# A nanobody against a Desulfovibrio anti-sigma factor antagonist

The target is an anti-sigma factor antagonist from Desulfovibrio, or possibly one domain of it, and the binder is a 124-residue nanobody. Every complex here is modeled, so structures and binding outcomes are predictions rather than measurements.

Target sequence: MGTLTITRQATALIVQLYGELTLQTAPDFRKDIESAVNDNQTEYLVLDLSKVSFIDSSGIGMLVALKTQMTNRSISVFLLNPSEQARTTLQLVQLTSFFHILTGEDAMLTILPE

Starting design: QVQLQESGGGLVQAGGSLRLSCAASGRTLNVIRMGWFRQAPGKEREFVAAVFPIFAKLYYADSVKGRFTISRDNAKNTVFLQMNSLKPEDTAVYYCAGTEKEGDPTDPESYEYWGKGTQVTVSS

In silico complex, binder last:
């Protein structure tokens, strides 16, 4: 089963997902993310995938559906630091360019004092 | 494609203030950084200010810190530059810029989209 951690920074909702993103886990992840977006004033949804150990086609399908839903609500969606397995899977299904993937260089500068 | 349009330029006396606006239209949901650059005649385009709104990160050139403030109204896809305590050396064409990619906020080559510019003239 997957778990998530939610952090709010201004109008950005930063969601770190843990575990596997699969047919079994995707509905619960989607429900929890949608609830968090609805409970807050959200302009940006950042999905931190650095701790997602495995993602399959059902997991990718959930991400596509979520991005489509958020785009219809004028919420920008970003994938932050997907694992190598997740990047490879996105490439295999030719969806790398559909998602806006960030390495977090600018995001890390925002978090750390200079 | 993203289109940017500046407004709010004009003539102002030294010590005065102006507020520039940059309206973004098109596929703006993927823009992760917006900024302001300026170019005086015969000079290279130089960095003024930028915002990375996802994490509310602001960047300023040393020459404008404390005098200029960059801000945003996401409801209108608009970025502002409030310019206070203006000096004659602030005279330039001011350009709004935007990008969908990570990169150095002070480097004009890291920005993909540019407005046509608005003239700011500060008289002594």
């Amino acid at each position: 089963m997957g778990t998530l951690t939610i952090t709010r920074q201004a109008t950005a909702l930063i969601v770190q997902l843990y575990g596997e993103l699969t047919l079994q886990t995707a509905p619960d992840f989607r429900k929890d993310i949608e609830s968090a977006v609805n409970d807050n004033q959200t302009e940006y949804l950042v999905l931190d995938l650095s701790k997602v150990s495995f993602i399959d086609s059902s997991g990718i399908g959930m991400l596509v559906a979520l991005k489509t839903q958020m785009t219809n609500r004028s919420i920008s969606v970003f994938l932050l630091n997907p694992s190598e397995q997740a990047r490879t899977t996105l490439q295999l299904v030719q969806l790398t360019s559909f998602f806006h993937i960030l390495t977090g260089e600018d995001a890390m500068l925002t978090i750390l004092p200079e | 494609q993203v289109q940017l349009q500046e407004s709010g330029g004009g003539l102002v006396q030294a010590g005065g203030s102006l507020r520039l606006s940059c309206a973004a239209s098109g596929r703006t949901l993927n823009v992760i950084r917006m900024g302001w650059f300026r170019q005086a005649p015969g000079k290279e385009r130089e960095f003024v200010a930028a915002v990375f709104p996802i994490f509310a990160k602001l960047y300023y050139a040393d020459s404008v810190k404390g005098r200029f403030t960059i801000s945003r109204d996401n409801a209108k896809n608009t970025v502002f530059l409030q310019m206070n305590s203006l000096k004659p050396e602030d005279t330039a064409v001011y350009y709004c810029a935007g990008t969908e990619k990570e990169g150095d906020p002070t480097d004009p080559e890291s920005y993909e989209y540019w407005g046509k510019g608005t003239q700011v003239t500060v008289s002594s």

Numbering runs sequentially along each chain, without an antibody numbering scheme. The starting design sits against the target's strands and neighboring loops. In CDR1, Leu29 meets the target's Ser74 and Ser76, Asn30 rests on His100, Ile32 lies against Phe78, and Arg33 forms a salt bridge with Asp106. CDR2 covers a patch that includes the target's Ile14, Tyr44 and Phe78. Framework residues Arg72 and Asn74 reach the target's Glu43, while CDR3 engages its His100 and the stretch from Leu102 to Asp106.

Each mutant is built on and compared with the parent sequence, meaning the best design so far. Substitutions always refer to the binder.

## 1. F55M+E100K

F55M+E100K is worth a look, because it is predicted to impair binding severely. In the parent, CDR2's Phe55 lies against the target's Ile14, Ala107 and Thr110 and hydrogen-bonds through its backbone to Gln9. CDR3's Glu100 makes a backbone hydrogen bond to the target's His100. The mutant has no reliable pose, and the loss of the ring cannot be separated from the charge reversal. The parent stays.

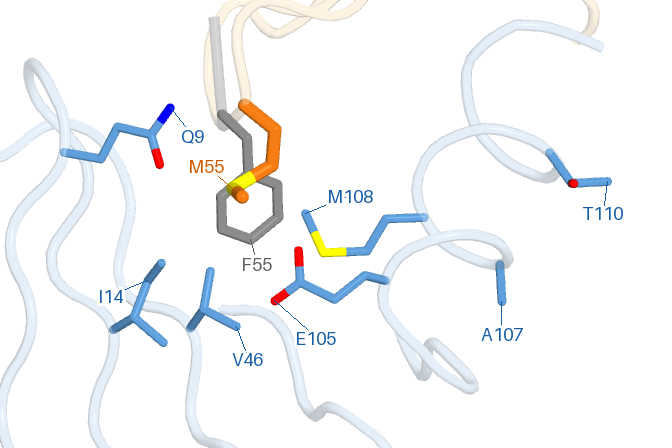
F55M near the target's Gln9, Ile14, Ala107 and Thr110, with the old side chain gray, the new one orange and target residues blue. Each close-up shows one of several predicted models, with close polar atoms joined by dashes; the text goes by what most predictions agree on, which may be fewer bonds.

## 2. N30A+P53N

Per the model, binding after N30A+P53N moves far downward relative to the parent, and no dependable pose emerges. Alanine shortens the CDR1 side chain that rests on the target's His100. Asparagine puts a polar amide where CDR2's Pro53 meets the target's Tyr44, and it also frees the backbone. Either could be responsible, and neither is kept.

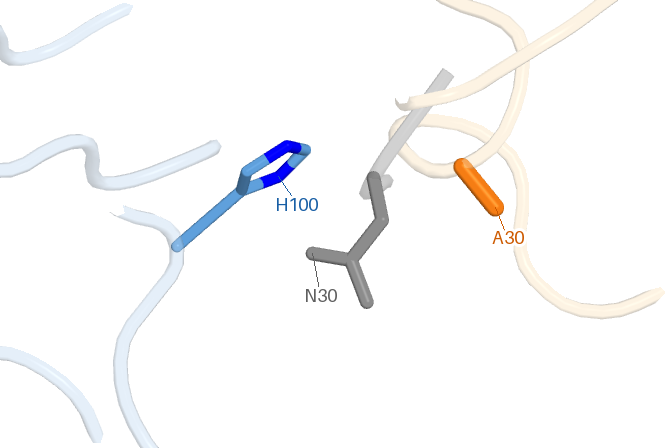
N30A beside the target's His100, with the mutant laid onto the parent's pose.

## 3. F52Y+F55Y

With F52Y+F55Y, the predicted affinity falls sharply. Each substitution adds a hydroxyl to a CDR2 ring, one beside the target's Asp106 and the other against its Ile14, Ala107 and Thr110. Burying a hydroxyl without a partner is costly, but the mutant cannot be placed with confidence, so this explanation is tentative. The parent is unchanged.

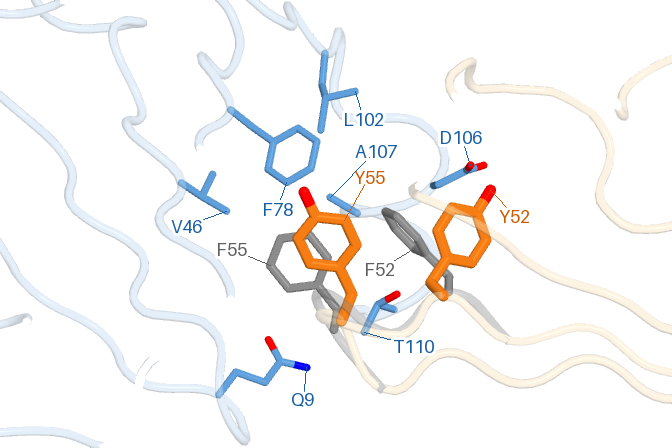
F52Y+F55Y laid onto the parent's pose, near the target's Gln9, Asp106, Ala107 and Thr110.

## 4. P53L

P53L merits a look, because it improves predicted binding. Direct contact does not explain this, since leucine only grazes the target's Tyr44, which proline lay against. Nearby, the binder's Phe55 leaves the target's Ala107 and Thr110 for Ala12, and framework Asn74 loses its hydrogen bond to Glu43. Replacing proline with a less constrained hydrophobic residue may let CDR2 settle differently. This mutant becomes the parent sequence.

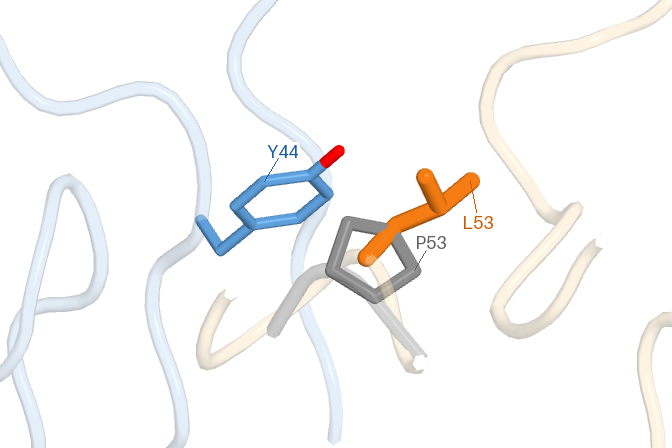
P53L beside the target's Tyr44.

## 5. I54V

After I54V, modeled binding moves neither up nor down to any clear degree. Valine is one carbon smaller but keeps the branched, hydrophobic shape, and it lies against the same target rings, Tyr44 and Phe78. The extra carbon appears to add little at this CDR2 position. The parent keeps Ile54.

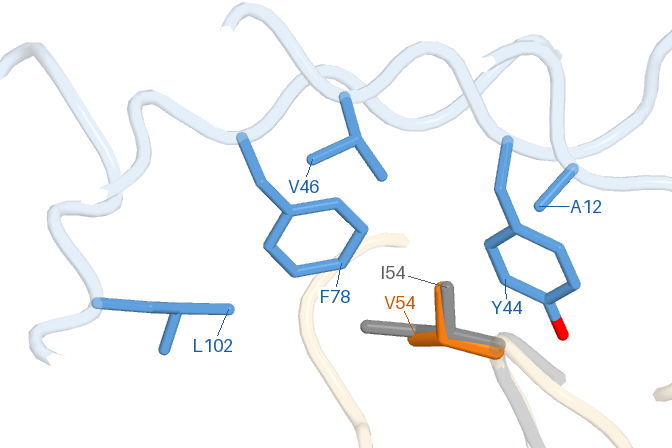
I54V among the target's Tyr44, Val46, Phe78 and Leu102.

## 6. I32L

With I32L, the computed affinity falls. Leucine retains this CDR1 position's contact with the target's Phe78 and also reaches Leu102, so lost contact is not the explanation. Isoleucine branches closer to the backbone, which may suit the local shape better. Ile32 stays.

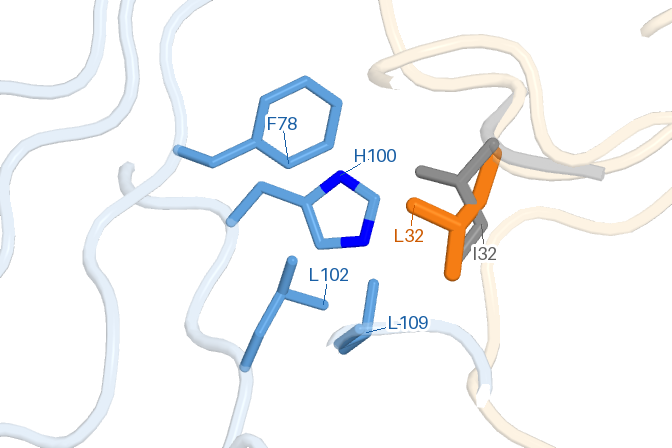
I32L near the target's Phe78, His100, Leu102 and Leu109.

## 7. E102G+T106S

E102G+T106S is of interest because it is expected to weaken binding greatly. The binder's Glu102, in CDR3, lies against the target's Leu102 and hydrogen-bonds to the backbone of Thr103, Gly104 and Glu105, as well as to the Thr103 side chain. The binder's Thr106 has no lasting target contact. The mutant finds no reliable pose. Losing the glutamate is the likelier cause, though the pair does not isolate it, and both are dropped.

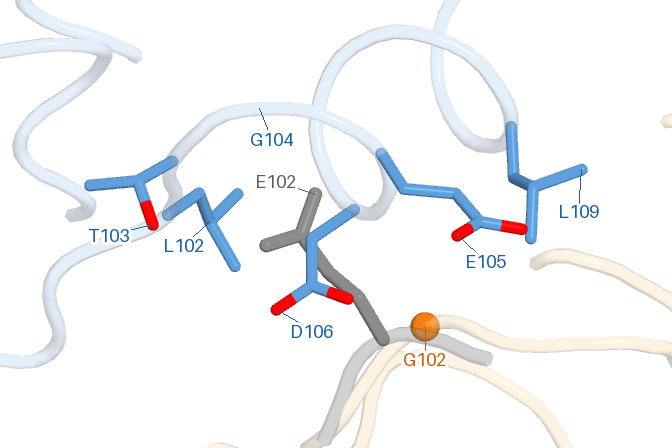
E102G beside the target's Leu102, Thr103, Gly104 and Glu105.

## 8. L53Y

Per the model, L53Y sends binding downward from the parent. Tyrosine lies more fully against the target's Tyr44 than leucine does. In CDR3, Gly103 gains a backbone hydrogen bond to the target's Asp106, while Glu102 loses its bond to the Glu105 backbone. The bulky ring may nudge the binder into a less favorable fit. Leu53 is retained.

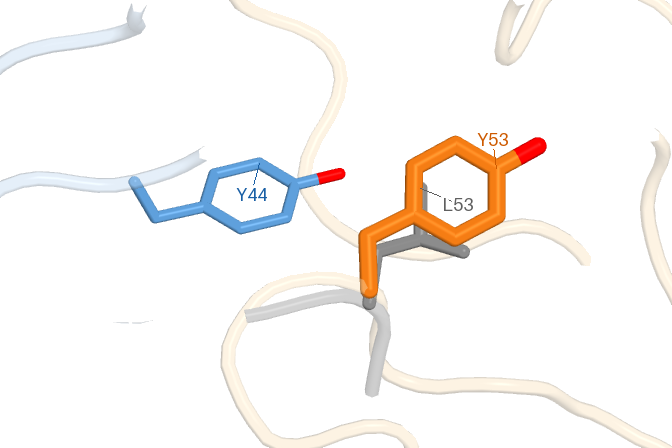
L53Y beside the target's Tyr44.

## 9. F52H

With F52H, the predicted affinity drops steeply. In the current parent, CDR2's Phe52 rests on the target's Met108, whereas the smaller, more polar histidine meets Thr110, as the binder's Phe55 now does too. The binder's Glu102 also loses its hydrogen bonds to the target's Thr103 and Gly104. The nonpolar ring may help hold this target loop where CDR3 can bond to it. Phe52 stays.

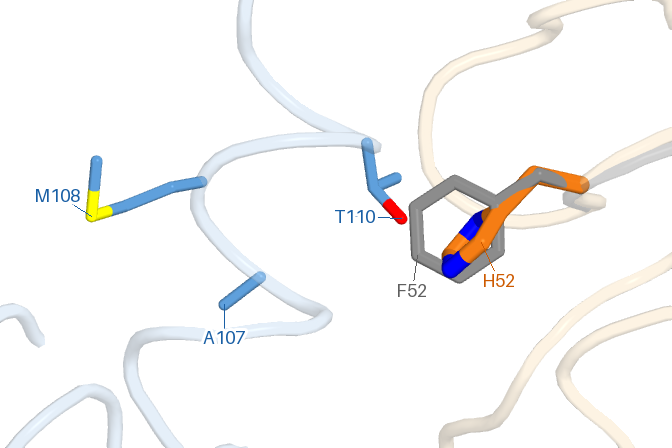
F52H near the target's Ala107, Met108 and Thr110.

## 10. G103K

G103K deserves a look, because it impairs binding in the model. A lysine at this CDR3 position might pair with the target's Asp106, but it only brushes that residue, as glycine does, and forms no salt bridge. The contacts do not account for the decline, though the loop may need glycine's flexibility. The parent stands.

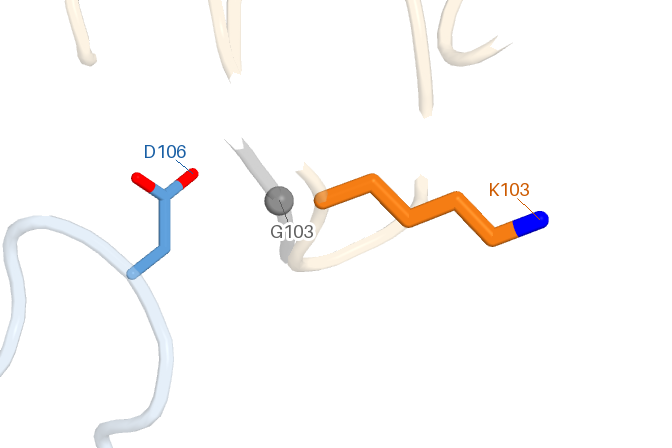
G103K beside the target's Asp106.

## 11. A56I+G103W

Modeled binding after A56I+G103W moves far downward. Isoleucine in CDR2 makes only glancing contact with the target's Ala10, like the alanine before it, and tryptophan in CDR3 finds no stable partner. The pose shifts. The binder's Asn30 gains a hydrogen bond to the target's His100 and Lys57 reaches Leu109, but CDR3 loses its contact with Leu102 and its hydrogen bonds to His100 and Gly104. Added bulk at either position could cause the shift, and neither substitution is kept.

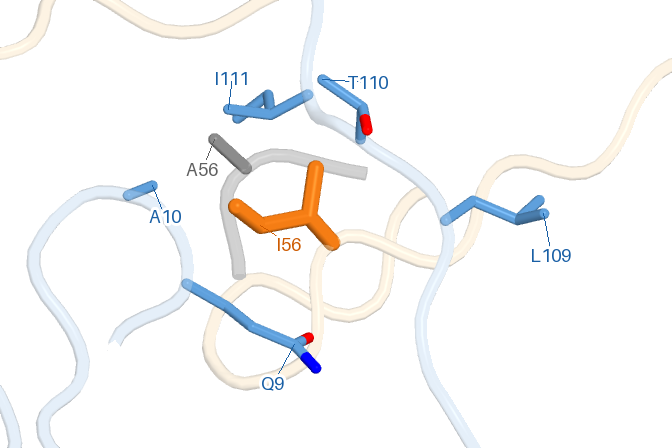
A56I near the target's Gln9, Ala10, Leu109 and Thr110.

## 12. N30D

With N30D, the predicted affinity rises. Aspartate is nearly the same size as asparagine and still rests on the target's His100, but it now hydrogen-bonds to it as well. A carboxylate is a strong acceptor for a histidine NH, which plausibly explains the gain in CDR1. The parent sequence now carries P53L+N30D.

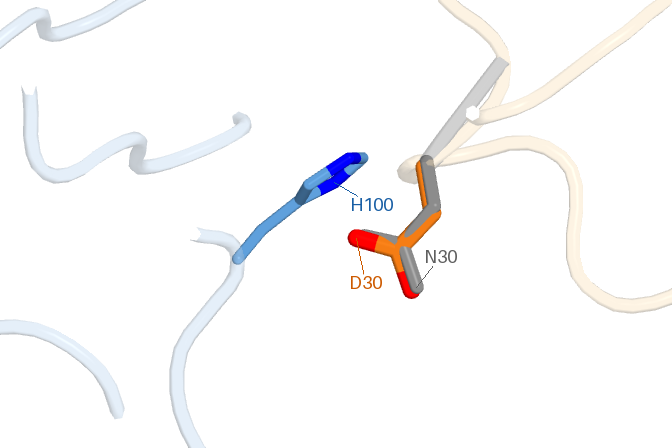
N30D beside the target's His100.

## 13. L53M

L53M is worth noting because it leaves predicted binding about where it was. Methionine makes fuller contact with the target's Tyr44 than leucine, to no clear benefit. Both are nonaromatic hydrophobic side chains of similar size, and that character seems to matter more than closeness to the ring. The parent keeps Leu53.

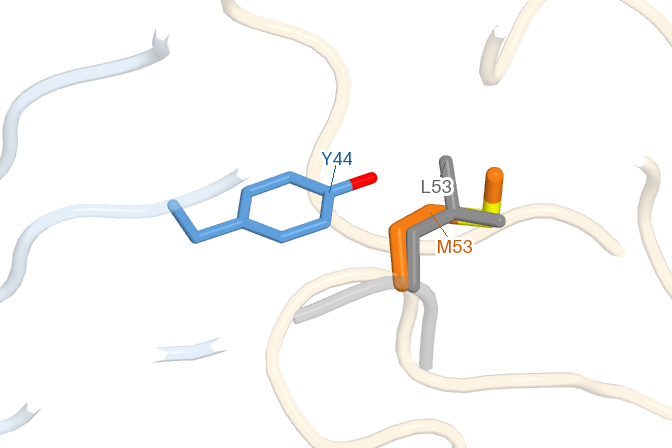
L53M beside the target's Tyr44.

## 14. F52Y

Per the model, binding after F52Y, now made alone, moves downward. The parent's Phe52 lies against the target's Met108 and Leu109, while tyrosine only skims Met108 and Asp106. As with histidine, a more polar ring seems poorly suited to these hydrophobic side chains. Phe52 is retained.

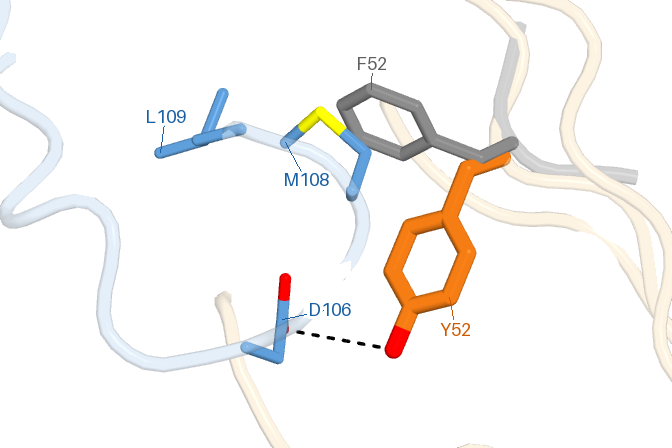
F52Y near the target's Asp106, Met108 and Leu109.

## 15. L53G

With L53G, the computed affinity falls drastically, and no credible pose remains. Leucine hardly touches the target's Tyr44, so the loss of that contact is an unlikely explanation by itself. Glycine removes the side chain and loosens the backbone, which suggests that Leu53 supports the shape of CDR2. The parent is unchanged.

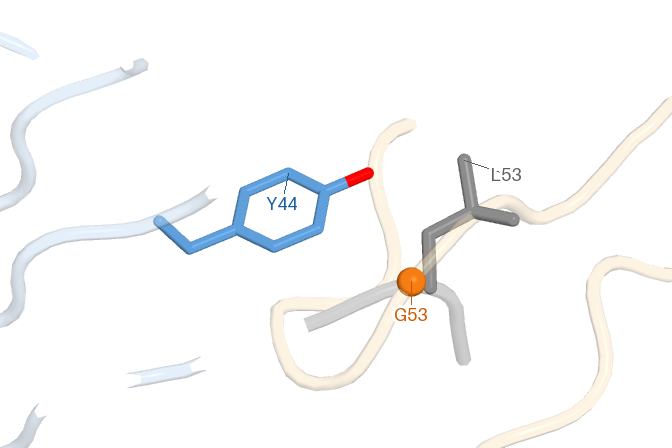
L53G beside the target's Tyr44.

## 16. E102M

E102M is instructive, because it is predicted to impair binding severely. The binder's Glu102 lies against the target's Leu102 and Leu109 while hydrogen-bonding to the loop from Thr103 to Glu105. Methionine offers similar length and could supply the nonpolar contact, but it lacks the carboxylate, and the model cannot settle on a pose. This points to the hydrogen bonds as the main contribution. Glu102 stays.

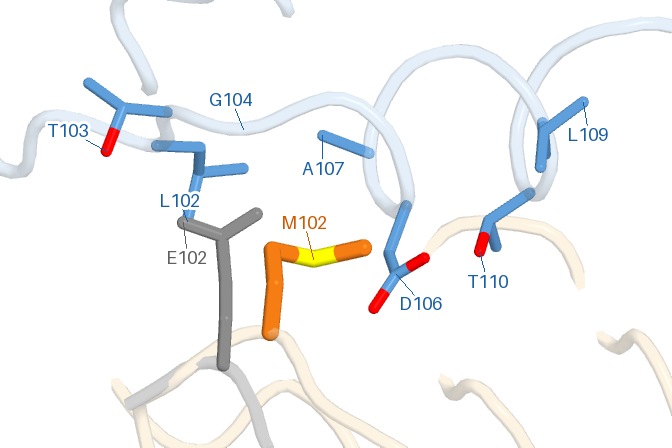
E102M near the target's Leu102, Thr103, Gly104 and Leu109.

## 17. F55L+K57R

Modeled binding after F55L+K57R moves upward from the parent. In CDR2, leucine keeps phenylalanine's contacts with the target's Gln9 and Leu109 but gives up Ala12 and Ile14. Where lysine rested on the target's Met108, arginine hydrogen-bonds to the backbone of Ala107 and Thr110, a role that suits its guanidinium group. The binder's Leu29 also reaches the target's Thr71, Ile54 reaches Leu109, and Gly103 gains a backbone hydrogen bond to Asp106. Neither substitution is tested alone, so the credit belongs to the pair, and both are kept.

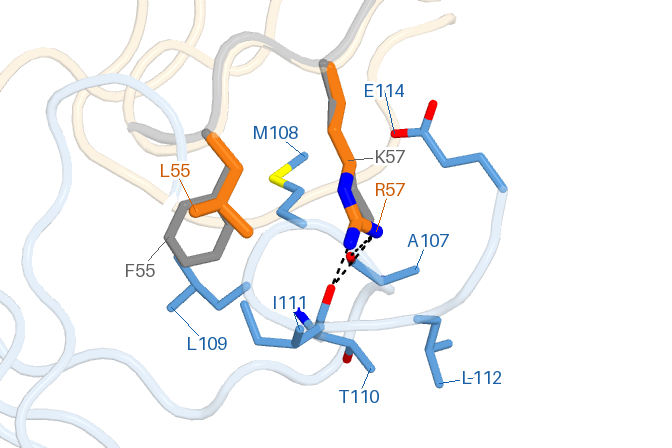
F55L+K57R near the target's Ala107, Met108, Leu109 and Thr110.

## The resulting design

The best design overall is N30D+P53L+F55L+K57R. It is predicted to bind far better than the starting design, and its interface is modeled with confidence.

Final sequence: QVQLQESGGGLVQAGGSLRLSCAASGRTLDVIRMGWFRQAPGKEREFVAAVFLILARLYYADSVKGRFTISRDNAKNTVFLQMNSLKPEDTAVYYCAGTEKEGDPTDPESYEYWGKGTQVTVSS

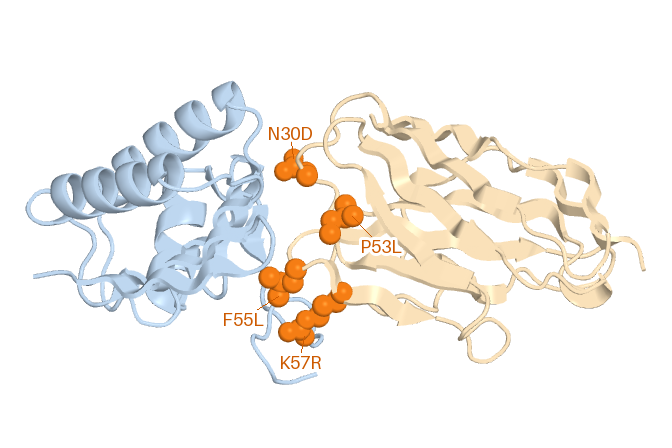
The whole final complex, with the target pale blue, the binder pale orange and the side chains that differ from the start as orange spheres.

## What this target wants from a binder

The predictions favor hydrophobic side chains over the target's strands and adjoining loop. The binder's Ile32 covers Phe78, and Ile54 covers Tyr44, Phe78 and Leu109, with valine about as good when tried. Phe52 supplies a nonpolar ring for Met108 and Leu109. Position 53 does best with leucine or methionine, apparently to support CDR2.

Around this patch, the predictions favor well-placed hydrogen bonds. The binder's Glu102 needs its carboxylate for the target's Thr103 to Glu105 loop, and Asp30 provides an acceptor for His100. Arg57, favored together with Leu55, bonds to the backbone of the target's Ala107 and Thr110. The binder's Leu29, Arg72, Glu100 and Gly103 add bonds to the target's Ser76, Tyr44, His100 and Asp106, respectively.

The model disfavors polar rings at binder position 52, glycine or tyrosine at 53, leucine at 32, loss of the acid at 102, and large side chains in place of Gly103. More contact alone does not raise predicted affinity, so a substitution is best judged by whether it also preserves the hydrogen bonds between CDR3 and the target's loop.